Q: The target is a 5-fold beta-flower protein from Fulvivirga, and the binder is a designed miniprotein.
Target sequence: MIEVKNNSGQVLFKIENNTLTNNQGQELLFLDDGTVKNAGGRTLLTINGKDAISIMDDKPIISCVDGNIINLSGQVIGKVEGATTQEEMTFGAGGYILLA
Starting binder sequence: MRVRIPPFEGPGKPFYVEIEEEDGKLYLKALAPAESIEEALQWIKIFLMKEVKDEEEYQRIIERVKRALERGEPVTIEIKRR

Predicted complex (target, then binder):
Amino acid sequence: MIEVKNNSGQVLFKIENNTLTNNQGQELLFLDDGTVKNAGGRTLLTINGKDAISIMDDKPIISCVDGNIINLSGQVIGKVEGATTQEEMTFGAGGYILLA
Amino acid sequence: MRVRIPPFEGPGKPFYVEIEEEDGKLYLKALAPAESIEEALQWIKIFLMKEVKDEEEYQRIIERVKRALERGEPVTIEIKRR
């Protein structure tokens, strides 16, 4: 099970079966063919390796490096734990920026 | 730069922000259609993440925008480009 945490170590979201859920069990984001979609089916981000890419201008907005969620200023703002693929890590980082 | 974020006026309508540059130039920036306040906020986060570099300032701004959207009120934020 994959956990998305803030810098205080609180689990904010969980990822299972390409689906990101909050602590209330609501399914909020979906990883589908390299894209991040919200519950309404709207594509918001694409995943390119370590980077989540804004659909608005095709530029990176957040990265995940070794489980560390890194903003555009280079600050670690959270962590993705338990992922086995880079795509899962980057999905978690994208979920953090969209929802936290 | 100043960004005016309008109230959410319902699903299926274009969602725009109004931008005033330091020289007083005004223009609209289309973000994307939004079906809910939650979706409008997601678009605003994507837009503002590139404009506000400090994480703590970004979070304070997003909280103000979220509250304004929930109240059905416009909000103007100021972003320093330094």
Everything said here about binding, structures and outcomes alike, comes from computed structure predictions and not from measurement. Take Q59D first, made on the starting design, which is the running best for now. Binder Q59 is in the second helix and makes only marginal contact with target A100. Would this replacement strengthen how the binder grips the target?

A: No, the grip is predicted to weaken by a large margin, so the starting design stays the running best. D59 has no reliably modelled position at the interface. With so little contact there to begin with, the contacts don't explain the size of the drop.

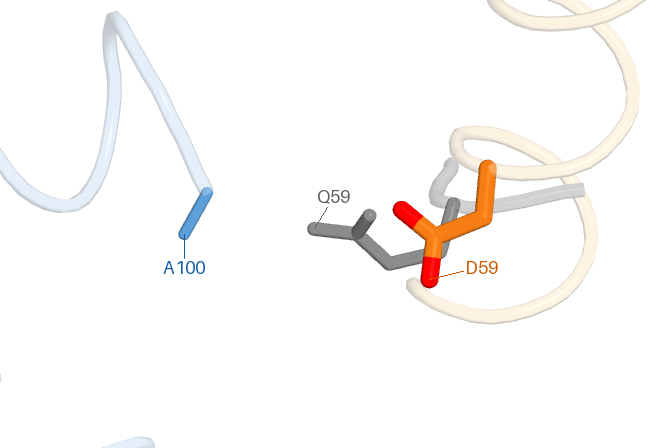
Close-up of Q59D with target A100; the old side chain is gray, the new one orange and the target's residue blue. Only one of the repeated predictions is pictured each time, with dashes for its possible hydrogen bonds; the description keeps to bonds found in a majority of the models.

Q: Next is I46L. Binder I46, in the first helix, rests against target L44, M56 and L98. What does the replacement do to affinity for the target?

A: It leaves predicted affinity about where it was, and the running best is kept. L46 still touches M56 and L98 but loses L44, and binder K50 loses its packing against D57. Probably one greasy side chain of this size simply stands in for another.

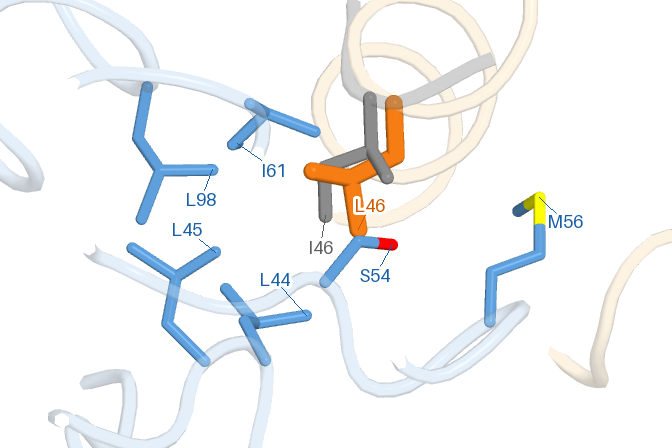
Close-up of I46L, with target L44, M56, I61 and L98 among the residues drawn.

Q: Now K50W. Binder K50, also in the first helix, forms a salt bridge with target D57 and lies against D57 and I61. Does the mutant bind more tightly than the running best?

A: No, binding is predicted to be weaker, and the replacement is dropped. The model gives W50 no dependable placement. A likely reason is that tryptophan has no positive charge to offer D57.

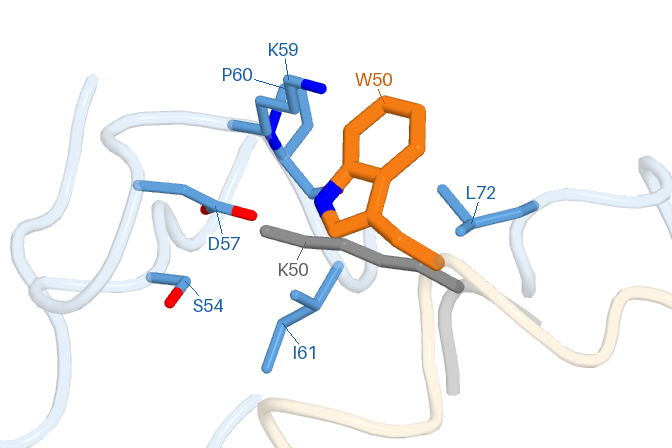
Close-up of K50W, with target D57, K59, P60 and I61 among the residues drawn.

Q: What about K53E? Binder K53 sits in the loop after the first helix and reaches target S73 through a backbone hydrogen bond. Does reversing the side chain's charge weaken or strengthen the grip?

A: Neither; the predicted grip is essentially unchanged, and the running best stands. E53 makes the same backbone hydrogen bond to S73. That contact doesn't involve the side chain, which may be why the swap matters so little.

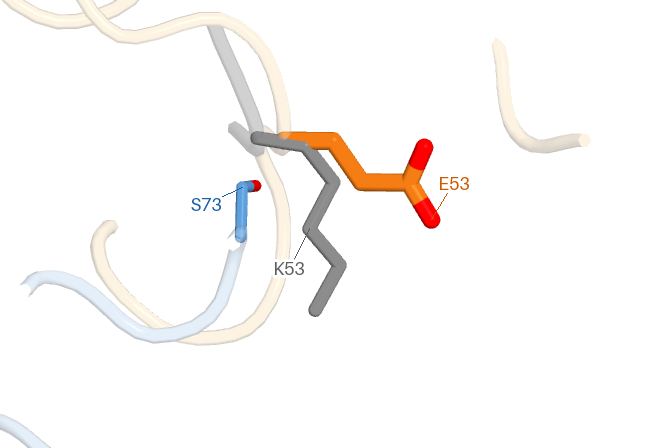
Close-up of K53E with target S73.

Q: Then K45H. Binder K45, in the first helix, packs against target L98, and its side chain hydrogen-bonds to L98's backbone. Would histidine there strengthen the grip?

A: No, the prediction is a much weaker grip, so K45 remains. H45 can't be placed with confidence. Histidine is shorter than lysine and may not make the same reach to the L98 backbone.

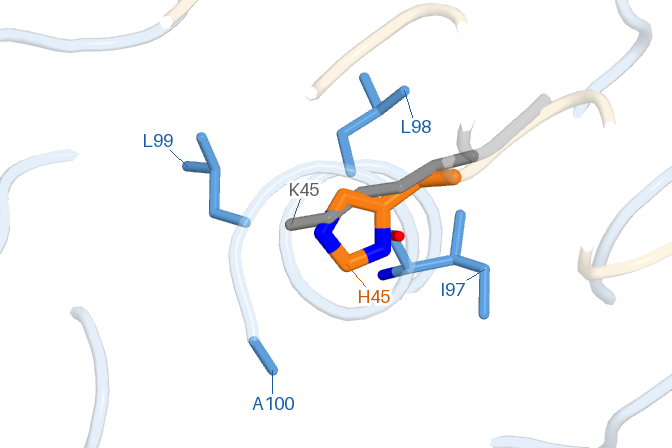
Close-up of K45H with target I97, L98, L99 and A100.

Q: Consider W43N. Binder W43, in the first helix, covers target R42, L44, I55 and M56. What does asparagine do to affinity?

A: It lowers predicted affinity sharply, and the mutant is discarded. N43 has no trustworthy modelled pose. Asparagine is small and polar, so it probably can't replace the broad aromatic surface that met those four residues.

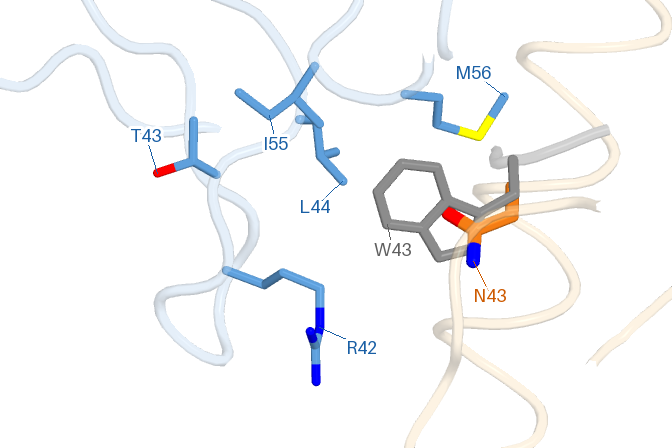
Close-up of W43N, with target R42, L44, I55 and M56 among the residues drawn.

Q: Back to position 50, with K50R. As before, binder K50 bridges to target D57 and touches I61. Does this mutant bind more tightly than the running best?

A: Yes, it is predicted to bind more tightly, and K50R becomes the running best. R50 keeps the salt bridge with D57, lies against K59 and hydrogen-bonds to the backbone of P60, while binder I46 gains contact with I61. Arginine probably suits this spot because it keeps the positive charge and can form more hydrogen bonds than lysine.

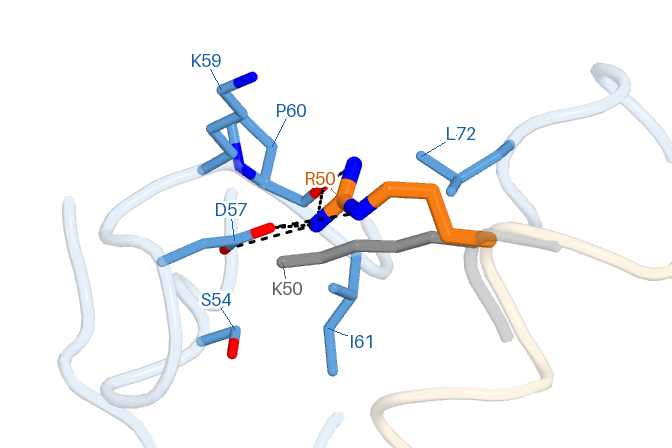
Close-up of K50R, with target D57, K59, P60 and I61 among the residues drawn.

Q: On that new background, P33L. Binder P33 is in the loop before the first helix and only grazes target R42. Does leucine weaken or strengthen the grip?

A: Neither, by prediction: the grip stays about the same, and P33 is retained. L33 makes a backbone hydrogen bond to R42, and binder F47 now meets M56. These additions bring no visible gain, and the contacts don't say why.

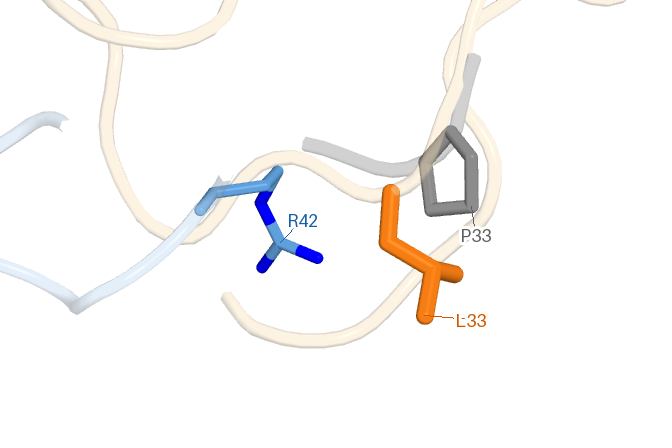
Close-up of P33L with target R42.

Q: Position 43 again, this time W43I. Binder W43 still spans target R42, L44, I55 and M56. Could a greasy but smaller side chain strengthen the grip?

A: No, it is predicted to weaken it, so W43 stays. I43 touches only M56. Binder P33 gains a backbone hydrogen bond to R42, but binder E35 loses its salt bridge with that residue. Isoleucine is nonpolar, yet probably too small to cover what tryptophan covers.

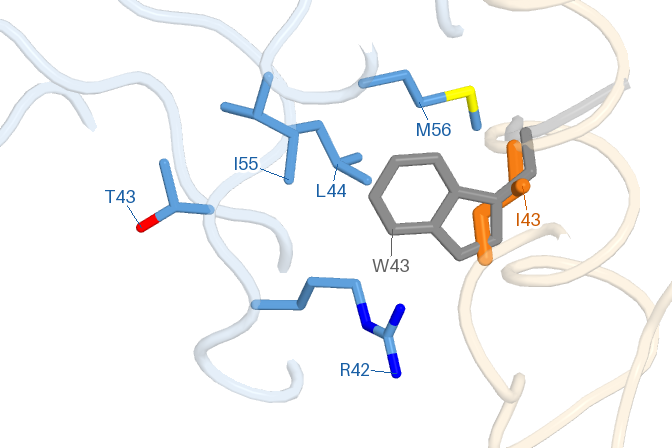
Close-up of W43I, with target R42, L44, I55 and M56 among the residues drawn.

Q: Now E39Y. Binder E39, in the first helix, hydrogen-bonds to target N38 and both packs against and forms a salt bridge with R42. What does tyrosine do to affinity?

A: It is predicted to lower affinity greatly, and the replacement is not kept. Y39 lies against N38 and G40, with binder P11 also reaching G40 and F47 reaching M56. In exchange, binder E35 loses its salt bridge with R42, and W43 loses contact with R42. The likely cost is the negative charge that E39 offered to R42.

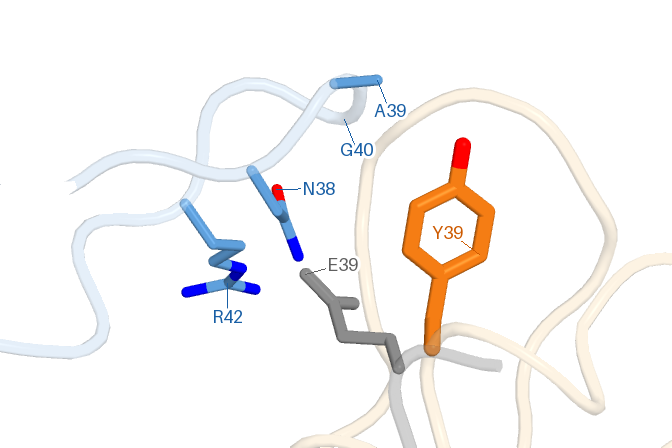
Close-up of E39Y with target N38, A39, G40 and R42.

Q: Next, M49R. Binder M49, in the first helix, packs against target I97. Does putting a charged residue there give tighter binding than the running best?

A: Yes, tighter binding is predicted, and M49R joins K50R in the running best. R49 touches both I61 and I97, and binder E55 gains a backbone hydrogen bond to Q75, though R50 no longer packs against K59. Perhaps arginine's long chain can cover the two isoleucines while its charge stays in water.

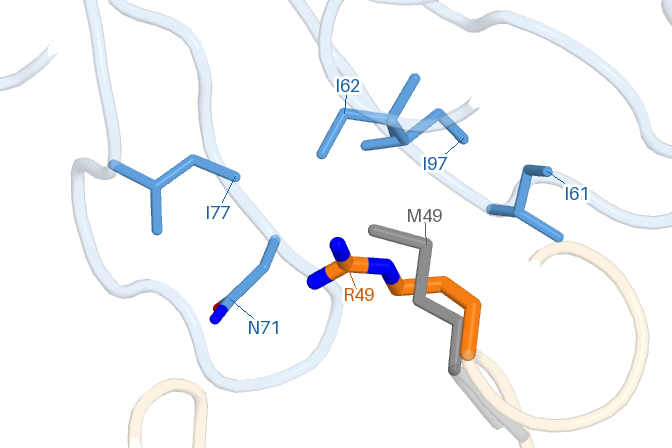
Close-up of M49R, with target I61, I77 and I97 among the residues drawn.

Q: What of E55Y? Binder E55, at the start of the second helix, hydrogen-bonds to target N71, makes a backbone hydrogen bond to Q75 and packs against I77. Does tyrosine weaken or strengthen the grip?

A: It is predicted to weaken it severely, so E55 is kept. Y55 holds on to I77 but loses both hydrogen bonds. Nearby, binder R50 shifts toward I61 and K59, close to K59's like charge, and gives up its hydrogen bond to K59's backbone, while I46 loses I61. Tyrosine's bulk may be what disturbs this region.

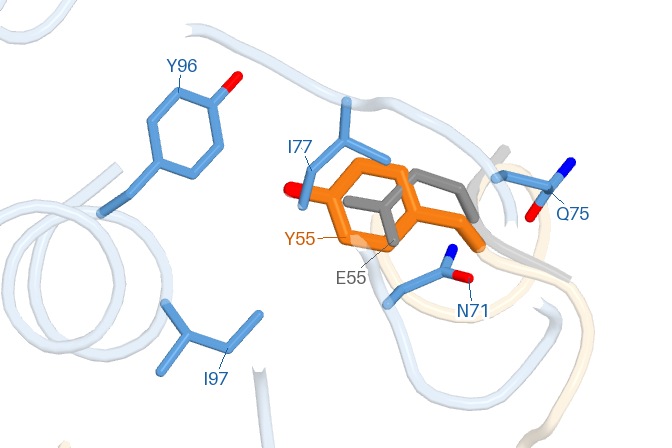
Close-up of E55Y, with target N71, Q75, I77 and I97 among the residues drawn.

Q: Then A32P. Binder A32, in the loop before the first helix, has no steady contact with the target. Would proline strengthen the grip?

A: Yes, a stronger grip is predicted, and A32P is carried forward alongside K50R and M49R. P32 now packs against target M56. Proline offers more nonpolar surface than alanine, which probably helps beside a methionine.

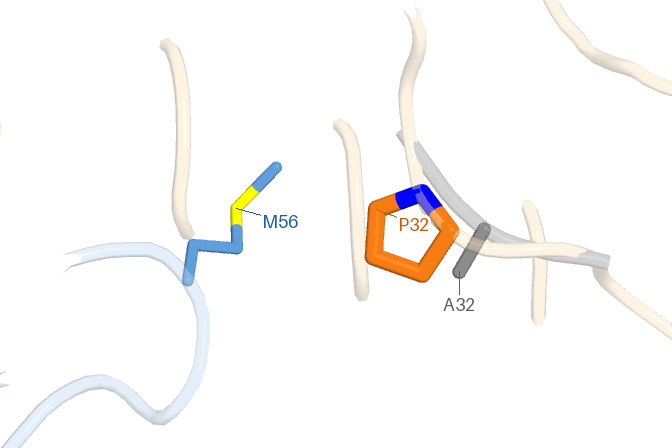
Close-up of A32P with target M56.

Q: E35D is a subtle one. Binder E35, in the same loop, forms a salt bridge with target R42. What does the shorter acid do to affinity?

A: It leaves predicted affinity essentially unchanged, and the running best keeps E35. D35 forms the same salt bridge with R42, so the negative charge seems to matter more here than the side chain's length.

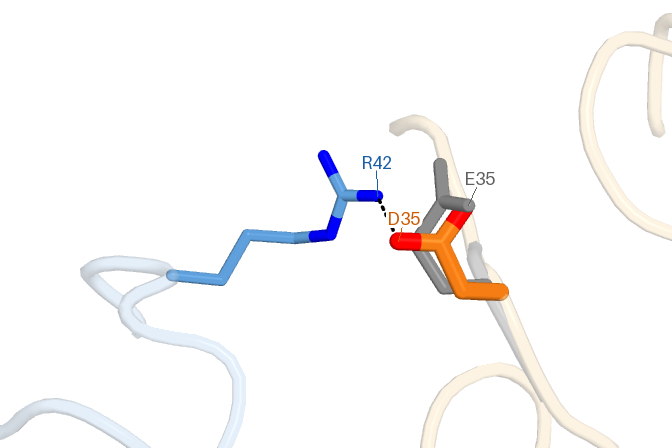
Close-up of E35D with target R42.

Q: Position 46 once more, with I46G. In the running best, binder I46 packs against target M56, I61 and L98. Does the glycine mutant bind more tightly?

A: No, binding is predicted to be far weaker, and I46 remains. G46 has only slight contact with M56 and I61. Binder E35 and E39 also lose their salt bridges with R42. Removing the side chain probably leaves a gap in the nonpolar contact that leucine could still fill.

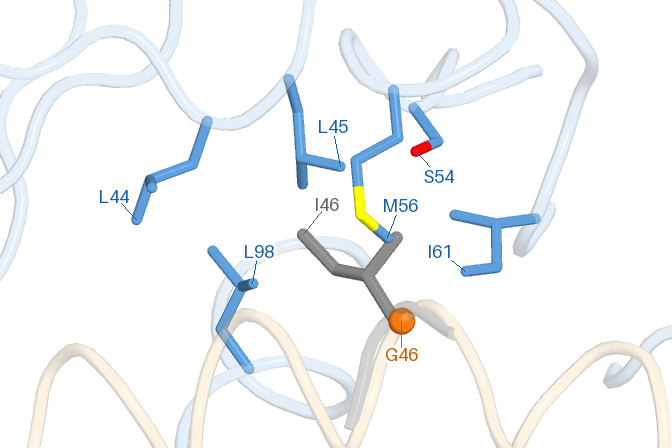
Close-up of I46G, with target L44, M56, I61 and L98 among the residues drawn.

Q: And E55K? Binder E55 still bonds to target N71 and, through its backbone, to Q75, and lies against I77. What happens to affinity when its charge is reversed?

A: Predicted affinity falls steeply, and the mutant is set aside. K55 keeps the backbone hydrogen bond to Q75 and the contact with I77, and adds packing on Q75 and a hydrogen bond to V76's backbone, but loses N71. The contact list looks respectable, so it doesn't explain the fall; a positive charge may simply be unwelcome here.

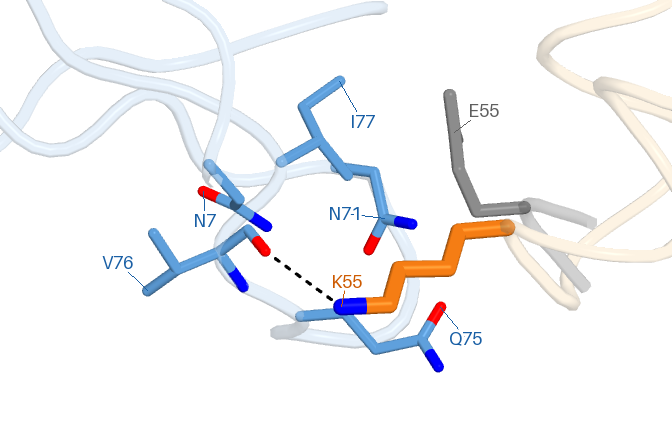
Close-up of E55K, with target N71, Q75, V76 and I77 among the residues drawn.

Q: At the same position, E55Q removes the charge without reversing it. E55's contacts with target N71, Q75 and I77 are as before. Does glutamine weaken or strengthen the grip?

A: Neither; the predicted grip is about the same, and E55 stays. Q55 keeps the backbone hydrogen bond to Q75 and the contact with I77 but loses N71, while binder D54 gains a hydrogen bond to Q75. So the N71 bond is probably not essential, and a neutral side chain of similar size is tolerated.

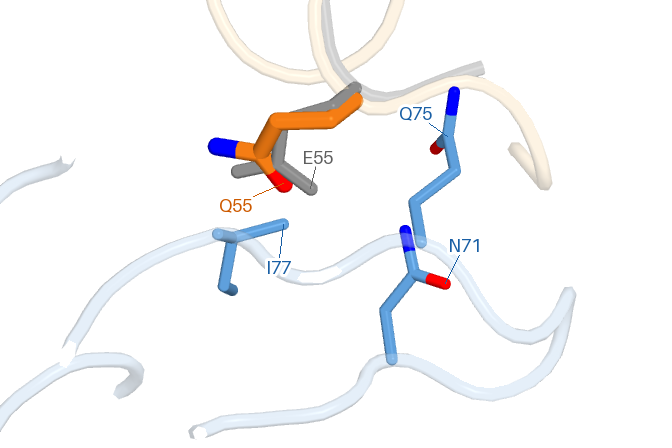
Close-up of E55Q with target N71, Q75 and I77.

Q: Which design is the overall best, then?

A: The one carrying A32P/M49R/K50R, which is predicted to bind far better than the starting design.
Final binder sequence: MRVRIPPFEGPGKPFYVEIEEEDGKLYLKALPPAESIEEALQWIKIFLRREVKDEEEYQRIIERVKRALERGEPVTIEIKRR

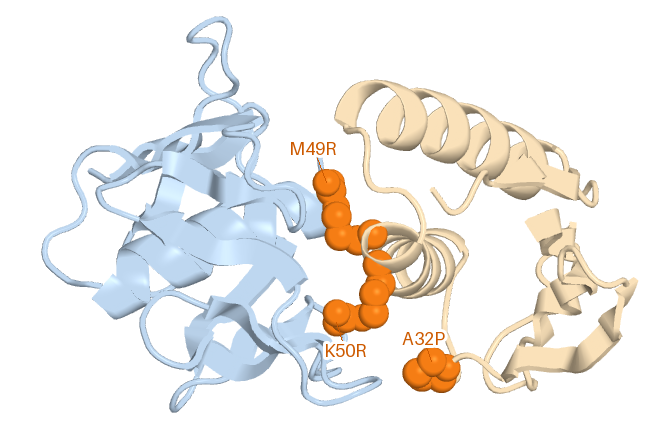
The whole final complex, with the target pale blue, the binder pale orange and the side chains that differ from the start shown as orange spheres.

Q: What does this target want from a binder?

A: The predictions favor a first helix that sets a nonpolar face against the target, flanked by charges that match it. Position 43 wants a broad aromatic: asparagine and isoleucine both fall short against R42, L44, I55 and M56. Position 46 wants a midsized greasy side chain, isoleucine or leucine, and not glycine. Position 45 favors lysine over histidine beside L98.

For charge, position 50 wants a positive side chain facing D57, arginine ahead of lysine, and not tryptophan. Position 39 favors glutamate over tyrosine near N38 and R42, and position 35 accepts either acid for R42. Position 49 favors arginine over methionine across I61 and I97, and position 32 favors proline over alanine against M56.

At position 55, glutamate or glutamine serves, while tyrosine and lysine are best avoided. Positions 33 and 53 tolerate the changes tried, and their contacts there run through the backbone. Q59D is also best avoided, though its contacts leave the reason open.